Editing a nanobody against a DUF1353 domain protein

The target was a DUF1353 domain-containing protein from Lentisphaerota: MKIDVHKEDDRGNVYTLLEPLEYMGLTIPAGFESDGASVPRFFWQLVFPPGDSKALHAAFVHDYIYRTHPAGWTRADADKAFRELLIAGGIPARRANLAYYGVRWFGGGSWKEGKK

The starting binder was a nanobody (VHH) of 125 residues: QVQLQESGGGLVQAGGSLRLSCAASGRTFGIILVGWFRQAPGKEREFVATINWKRGYTYYTDSVKGRFTISRDNAKNTVYLQMNSLKPDDTAVYYCAALTLYYASSNNFDFAAYWGQGTQVTVSS

Modelled complex:
């Protein structure tokens, strides 16, 4: 997975996908940006530092599903995929589970902002 | 093992106020956060407000900021949601939830959520 990183004043690090990313029949296009905005910063500080490279695959997939509402994907499906991709990326299961509760508890606003 | 019991729901006119209570019992030492969620008919359960159990920091969804206040009473293991300036859109079943630290063994811990049974809030126009 090839990415670019830049800082924005109010968002911190923003990660841009440099080539398409395939996941479970979804194609996330090159140029897609992720900044982890689905969960309040105070909660991520309990889990792990923002922009952990082990979490990037999970973050791109999760953000894409939240913003685009692909056919056949619910918010619950996206949140479960997030946990599994964190674990597959090498995040310890305890921290992946805590991150999962973060998106379950706090991600509803970001989901609603996405287009159906 | 945490048990949560909500109370304080009811029927109120728009512009009115209600105070919800969530009494926690059992192994409350492991509680990290307590939160309020709500679910209107035909809608997904949504986050309303949370409070950090030990430090008291609070966080609110945008639609309730300035109208709702979450607080706790340390002596009673109880969390409150004061709901002011109620609108018909606030009509929902309100659930209390606790995010807790859970030990499966001496070297193995994880996180678990516990939920109350819900209390109905109805705001008439």

All structures and binding effects here were computed, and none was measured. Residues are numbered sequentially along each chain, not by an antibody scheme.

The site was largely helical and rich in aromatic side chains. In the starting model, the binder's CDR3 laid Leu99 against target Phe43, Tyr101 and Trp105, Ala97 against Trp105, Phe111 against Leu98 and Tyr101, and Ala113 against Tyr101. Binder Asn108 and the backbone of Phe109 hydrogen-bonded to target Arg94, and Asp110 to Asn97. From CDR1, Leu33 met target Phe43; from CDR2, Thr50 met Phe106 and Tyr59 met Pro40 and Phe42. Framework residues Phe37 and Phe47 rested on target Trp105 and Phe106, respectively, and Glu46 formed a salt bridge with Lys112.

Each candidate was built on the incumbent, the best design up to that point, and compared with it. Edits always refer to the binder.

1. For G35Y with T50V, the predicted affinity showed a steep decline from the starting design, which remained the incumbent. Binder Gly35, in CDR1, had grazed target Trp105, and Thr50 had rested on Phe106. The candidate could not be placed reliably, so its new contacts were unknown. Valine resembles threonine in shape but lacks the hydroxyl, while tyrosine needs far more room than glycine. Crowding near Trp105 was plausible, though unproven.

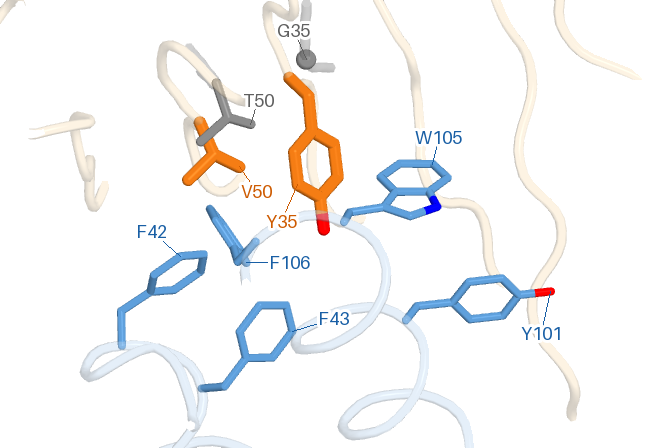
G35Y and T50V near target Phe42, Phe43, Tyr101, Trp105 and Phe106, with old side chains in gray, new ones in orange and target residues in blue. The close-ups each come from a single predicted structure, whose polar contacts are dashed; the text goes by what most predictions agree on, which may be fewer bonds.

2. With F109S and A113D in place, predicted binding rose sharply, and this candidate became the incumbent. Binder Phe109 had lain against target Arg94 and hydrogen-bonded to it through the backbone, whereas serine only brushed it. At position 113, aspartate kept alanine's contact with target Tyr101, reached Trp105 and formed a hydrogen bond to it. A carboxylate is a good acceptor for the indole NH of tryptophan, which offered a likely explanation, although the two edits were not tested apart.

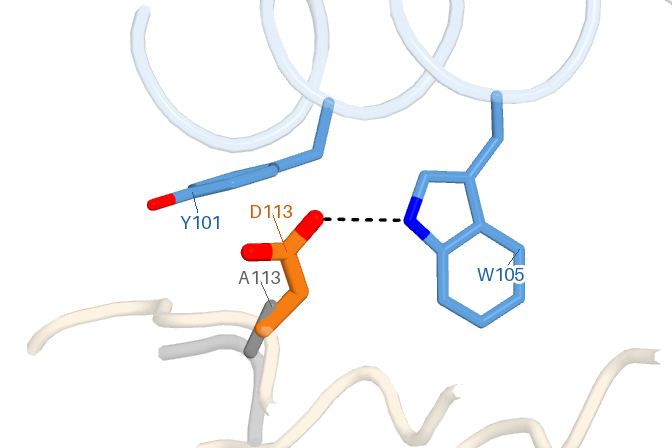
A113D beside target Tyr101 and Trp105.

3. The predicted effect of A98Y, L99A and S109N was severely detrimental, and the incumbent stood. The binder adopted a different pose, in which none of these CDR3 positions held a lasting contact. Previously, Ala98 had skimmed target Trp105, Ser109 had skimmed Arg94, and Leu99 had bridged Phe43, Tyr101 and Trp105. Shortening the leucine may have removed a hydrophobic anchor, but the bulky new tyrosine could also have disturbed the loop.

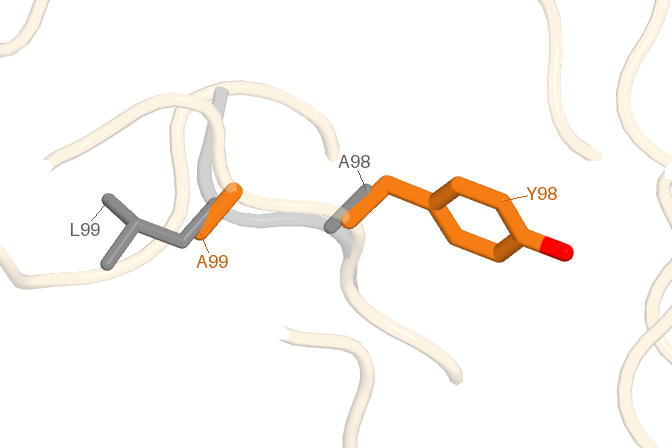
L99A and A98Y, with the old binder laid onto the new pose and no target residue near enough to draw.

4. Grafting G35S and F111L onto the incumbent greatly loosened its predicted grip, and both edits were dropped. Binder Ser35 pressed on target Trp105 more than glycine had. Leu111 touched target Asn97, Leu98 and Tyr101, but lacked the Arg94 contact and the backbone hydrogen bond to Asn97 that Phe111 made in the incumbent. Binder Asp110 also lost its bond to Asn97, while Tyr103 picked up Arg94. A flat ring may have seated this stretch of CDR3 better than a branched chain, and the added contact at position 35 did not rescue the candidate.

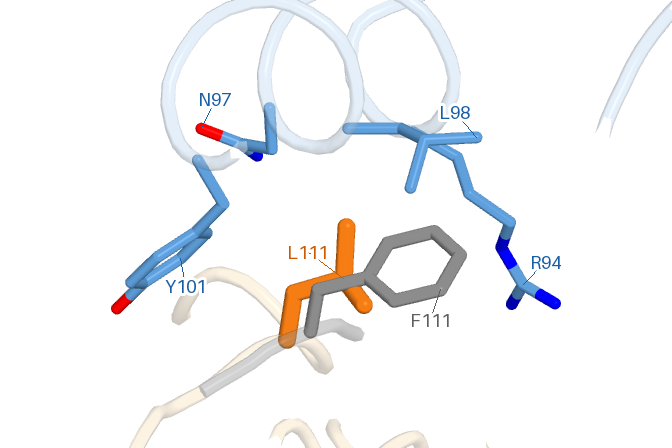
F111L among target Arg94, Asn97, Leu98 and Tyr101.

5. Following L99I, F111W and A112L, the binder was predicted to bind more weakly, so the incumbent was kept. Trp111 preserved the phenylalanine's contacts and added a hydrogen bond to the backbone of target Arg94. Binder Asp110 settled against Asn97, and position 112 still only grazed Tyr101. However, Ile99 no longer reached target Phe43, and Asp113 lost its packing against Trp105. Isoleucine branches closer to the backbone than leucine and may have spanned the aromatic cluster less well.

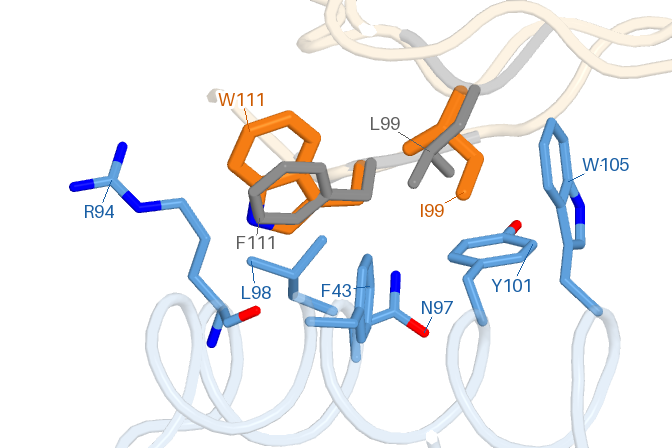
F111W and L99I with target Phe43, Arg94, Asn97, Leu98, Tyr101 and Trp105.

6. Against the incumbent, the candidate carrying G35P and D113N lost heavily on predicted affinity and was discarded. No dependable model of the complex emerged. Proline constrains the backbone and removes an amide hydrogen, both risky in the strand that held binder Gly35. Asparagine kept the size of Asp113 but removed its charge, which could have weakened the hydrogen bond to target Trp105.

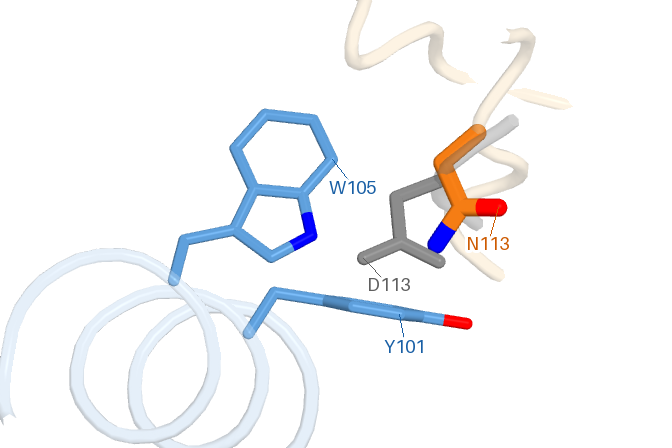
D113N next to target Tyr101 and Trp105.

7. For T50V, Y59L and D113Y, the predicted affinity fell far below that of the incumbent, which stayed. Again the binding mode was uncertain. The edits altered binder Thr50 at target Phe106, removed the Tyr59 ring from Pro40 and Phe42, and put a large ring where Asp113 had bonded to Trp105. With separate parts of the interface changed together, no single cause could be identified.

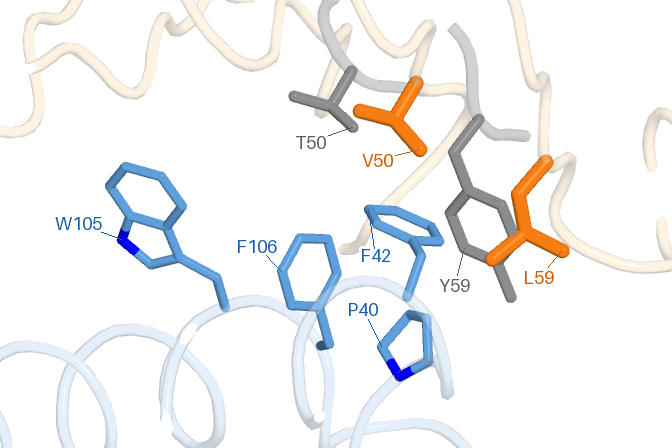
Y59L and T50V near target Pro40, Phe42, Trp105 and Phe106.

8. With Y57F and F111Y in place, predicted binding rose, making this the new incumbent. Binder position 57, in CDR2, had no persistent target contact before or after. Tyr111 did what phenylalanine had done, lying against target Arg94, Leu98 and Tyr101 and keeping the backbone hydrogen bond to Asn97. One ring lost a hydroxyl and the other gained one, but the contacts did not explain the improvement.

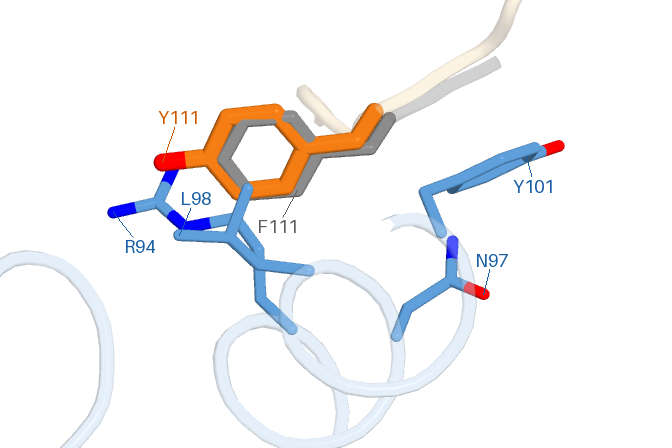
F111Y among target Arg94, Asn97, Leu98 and Tyr101.

9. The computed effect of Y102E and D113A on binding was detrimental, and neither was retained. Binder position 102 stayed clear of the target with either side chain. Returning position 113 to alanine preserved contact with target Tyr101 but gave up both packing and hydrogen bonding to Trp105. Elsewhere, binder Leu33 lost target Phe106, Leu99 lost Phe43, and Tyr111 lost its backbone bond to Asn97. These scattered losses suggested that Asp113 helped seat the wider interface, though Glu102 might have acted indirectly.

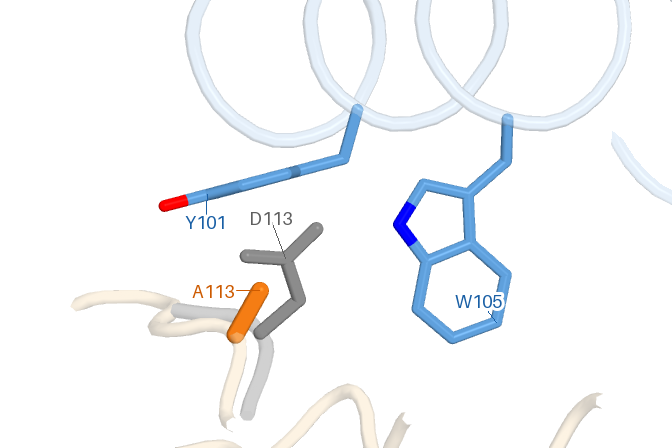
D113A beside target Tyr101 and Trp105.

10. Introducing L99T and D110N markedly loosened the predicted grip, leaving the incumbent in place. The model gave no trustworthy arrangement of the two proteins. Threonine is shorter and more polar than binder Leu99, and was probably ill suited to the space among target Phe43, Tyr101 and Trp105. Asparagine removed the charge with which Asp110 had bonded to target Asn97, so it too could have contributed.

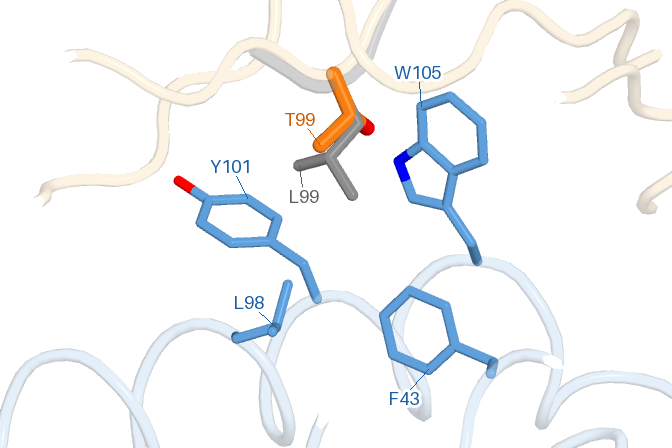
L99T, with the candidate laid onto the earlier design's pose, near target Phe43, Leu98, Tyr101 and Trp105.

11. Following N52R, R55D and N108D, the binder was predicted to bind more strongly and became the incumbent. None of these positions had held a stable target contact in the previous incumbent. Afterwards, binder Arg52 in CDR2 lightly touched target Phe42, while Asp55 and Asp108 made no lasting contact. Arginine can interact favorably with an aromatic ring, but so faint a contact hardly explained the gain. Altered charge distribution or loop shape remained possible causes.

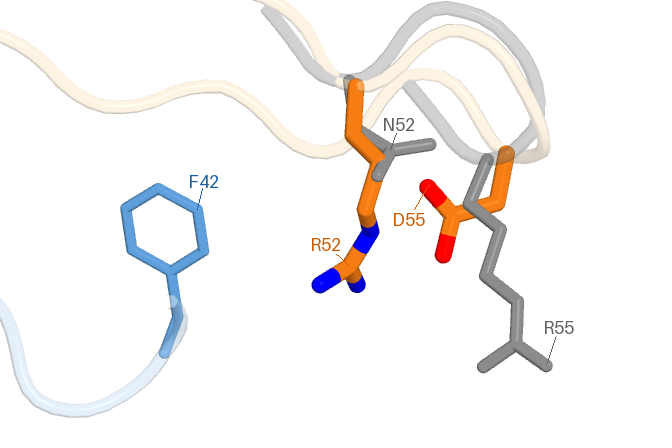
N52R and R55D near target Phe42.

12. Against the incumbent, the D110S and D113V candidate lost on predicted affinity and was set aside. Binder Ser110 failed to keep the aspartate's hydrogen bond to target Asn97, and the backbone bond from Tyr111 to Asn97 also disappeared. Val113 still met target Tyr101 but no longer engaged Trp105. Serine was probably too short for its role, and valine has no side-chain acceptor to offer the indole.

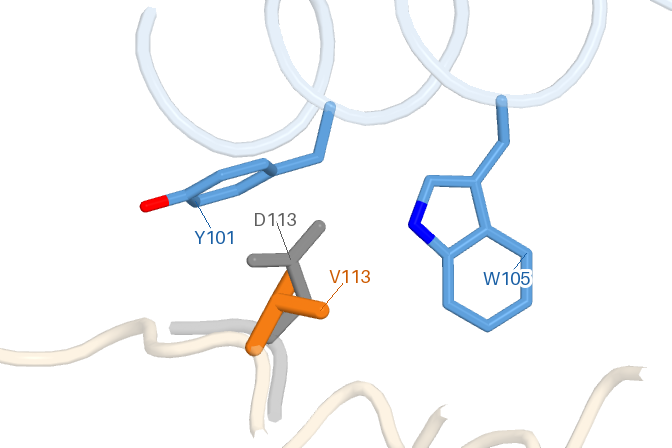
D113V beside target Tyr101 and Trp105.

13. For Y59V with D113S, the predicted affinity showed a large decline, and the incumbent held. Binder Val59 kept target Phe42 but lost Pro40, which the tyrosine had also covered. Ser113 retained the Tyr101 contact and even the hydrogen bond to Trp105, but no longer packed against that tryptophan. Preserving the bond was therefore not enough in this candidate; aspartate's size or charge, or the reach of Tyr59, apparently mattered too.

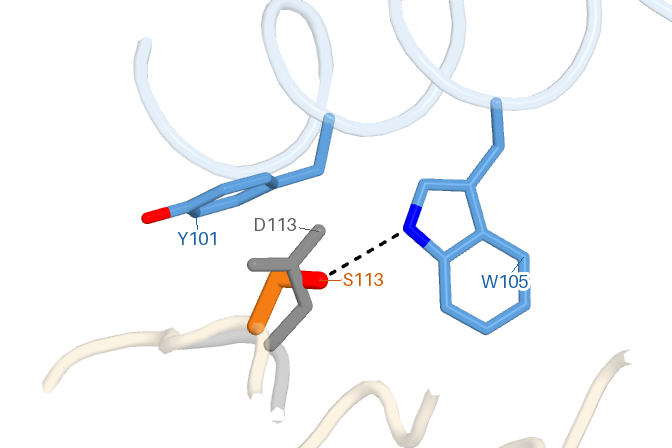
D113S next to target Tyr101 and Trp105.

14. With Y59L and D110S in place, predicted binding fell, so the incumbent was unchanged. Like valine, leucine at binder position 59 touched target Phe42 but missed Pro40. Ser110 again gave up the hydrogen bond to Asn97. Aromatic rings stack well against proline, which may explain why neither aliphatic replacement reproduced the contacts of Tyr59, though the cost could not be divided between the two edits.

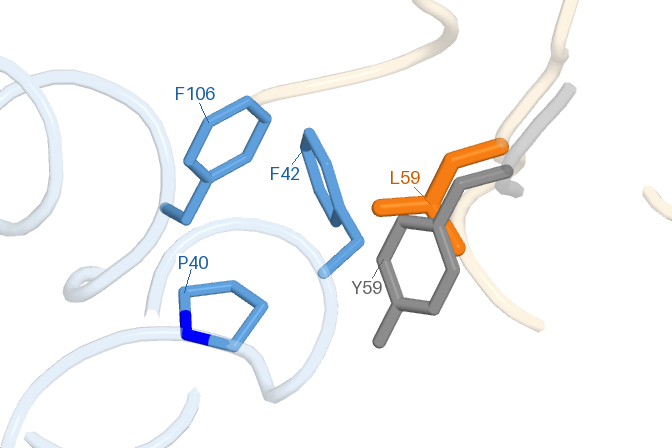
Y59L near target Pro40, Phe42 and Phe106.

15. The predicted effect of L33A, V34I and S109A was detrimental, and the edits were not kept. In the incumbent, binder Leu33 nestled against target Phe43, Trp105 and Phe106; alanine merely brushed Phe43 and Trp105. Position 34 remained marginal to Trp105. Ser109 had by now formed a hydrogen bond to target Arg94, which alanine lost, and binder Tyr59 slipped off Pro40. Reduced hydrophobic burial and the missing hydroxyl were both reasonable explanations.

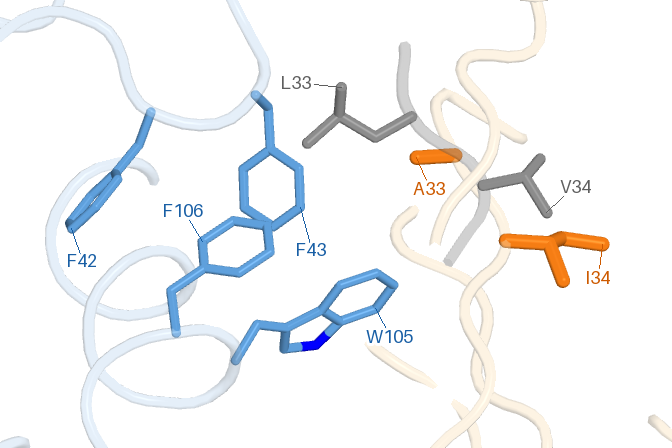
L33A and V34I near target Phe42, Phe43, Trp105 and Phe106.

16. Grafting G35L, L99A and S109E onto the incumbent drastically loosened its predicted grip, and the candidate was rejected. Its placement was too uncertain to assign contacts. Glutamate could in principle have replaced the hydrogen bond from binder Ser109 to target Arg94 with a salt bridge. Any such benefit was hidden, perhaps because Leu35 added bulk near target Trp105 while Ala99 withdrew packing from the aromatic cluster.

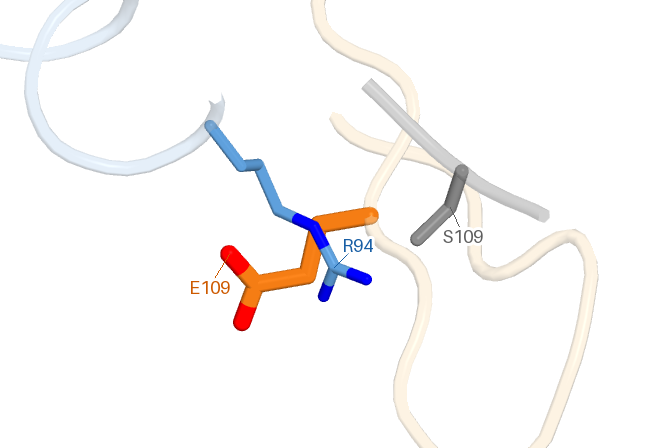
S109E near target Arg94, with the candidate laid onto the earlier design's pose.

The best design overall was candidate 11, carrying N52R, R55D, Y57F, N108D, F109S, F111Y and A113D. It was predicted to bind far better than the starting nanobody, and its interface was modelled with confidence. In that model, binder Phe57 also rested against target Phe42.

Its sequence was: QVQLQESGGGLVQAGGSLRLSCAASGRTFGIILVGWFRQAPGKEREFVATIRWKDGFTYYTDSVKGRFTISRDNAKNTVYLQMNSLKPDDTAVYYCAALTLYYASSNDSDYADYWGQGTQVTVSS

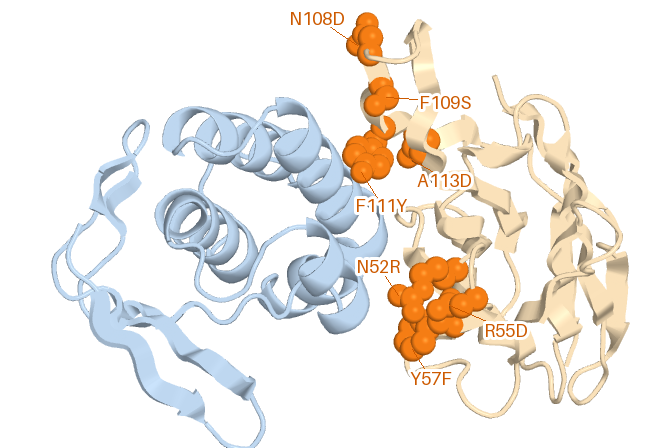
The whole final complex, with the target in pale blue, the binder in pale orange and side chains that differ from the start as orange spheres.

Because every candidate combined edits, the preference at each position is an inference. The predictions favored hydrophobic coverage of the target's Phe43, Tyr101, Trp105 and Phe106, supplied by leucines at binder positions 33 and 99, with support from Phe37, Phe47, Thr50 and Ala97. They favored an aromatic ring at 111, tyrosine in the best design, against target Arg94, Leu98 and Tyr101, and tyrosine at 59 across Pro40 and Phe42. Around this core, the preferred polar partners were binder Asp113 for target Trp105, Asp110 for Asn97 and Ser109 for Arg94, alongside the unedited salt bridge from Glu46 to Lys112. The predictions argued against replacing Gly35, shortening Leu33, shortening or rebranching Leu99, putting aliphatic side chains at 59 or 111, and removing the carboxylate at 110 or 113.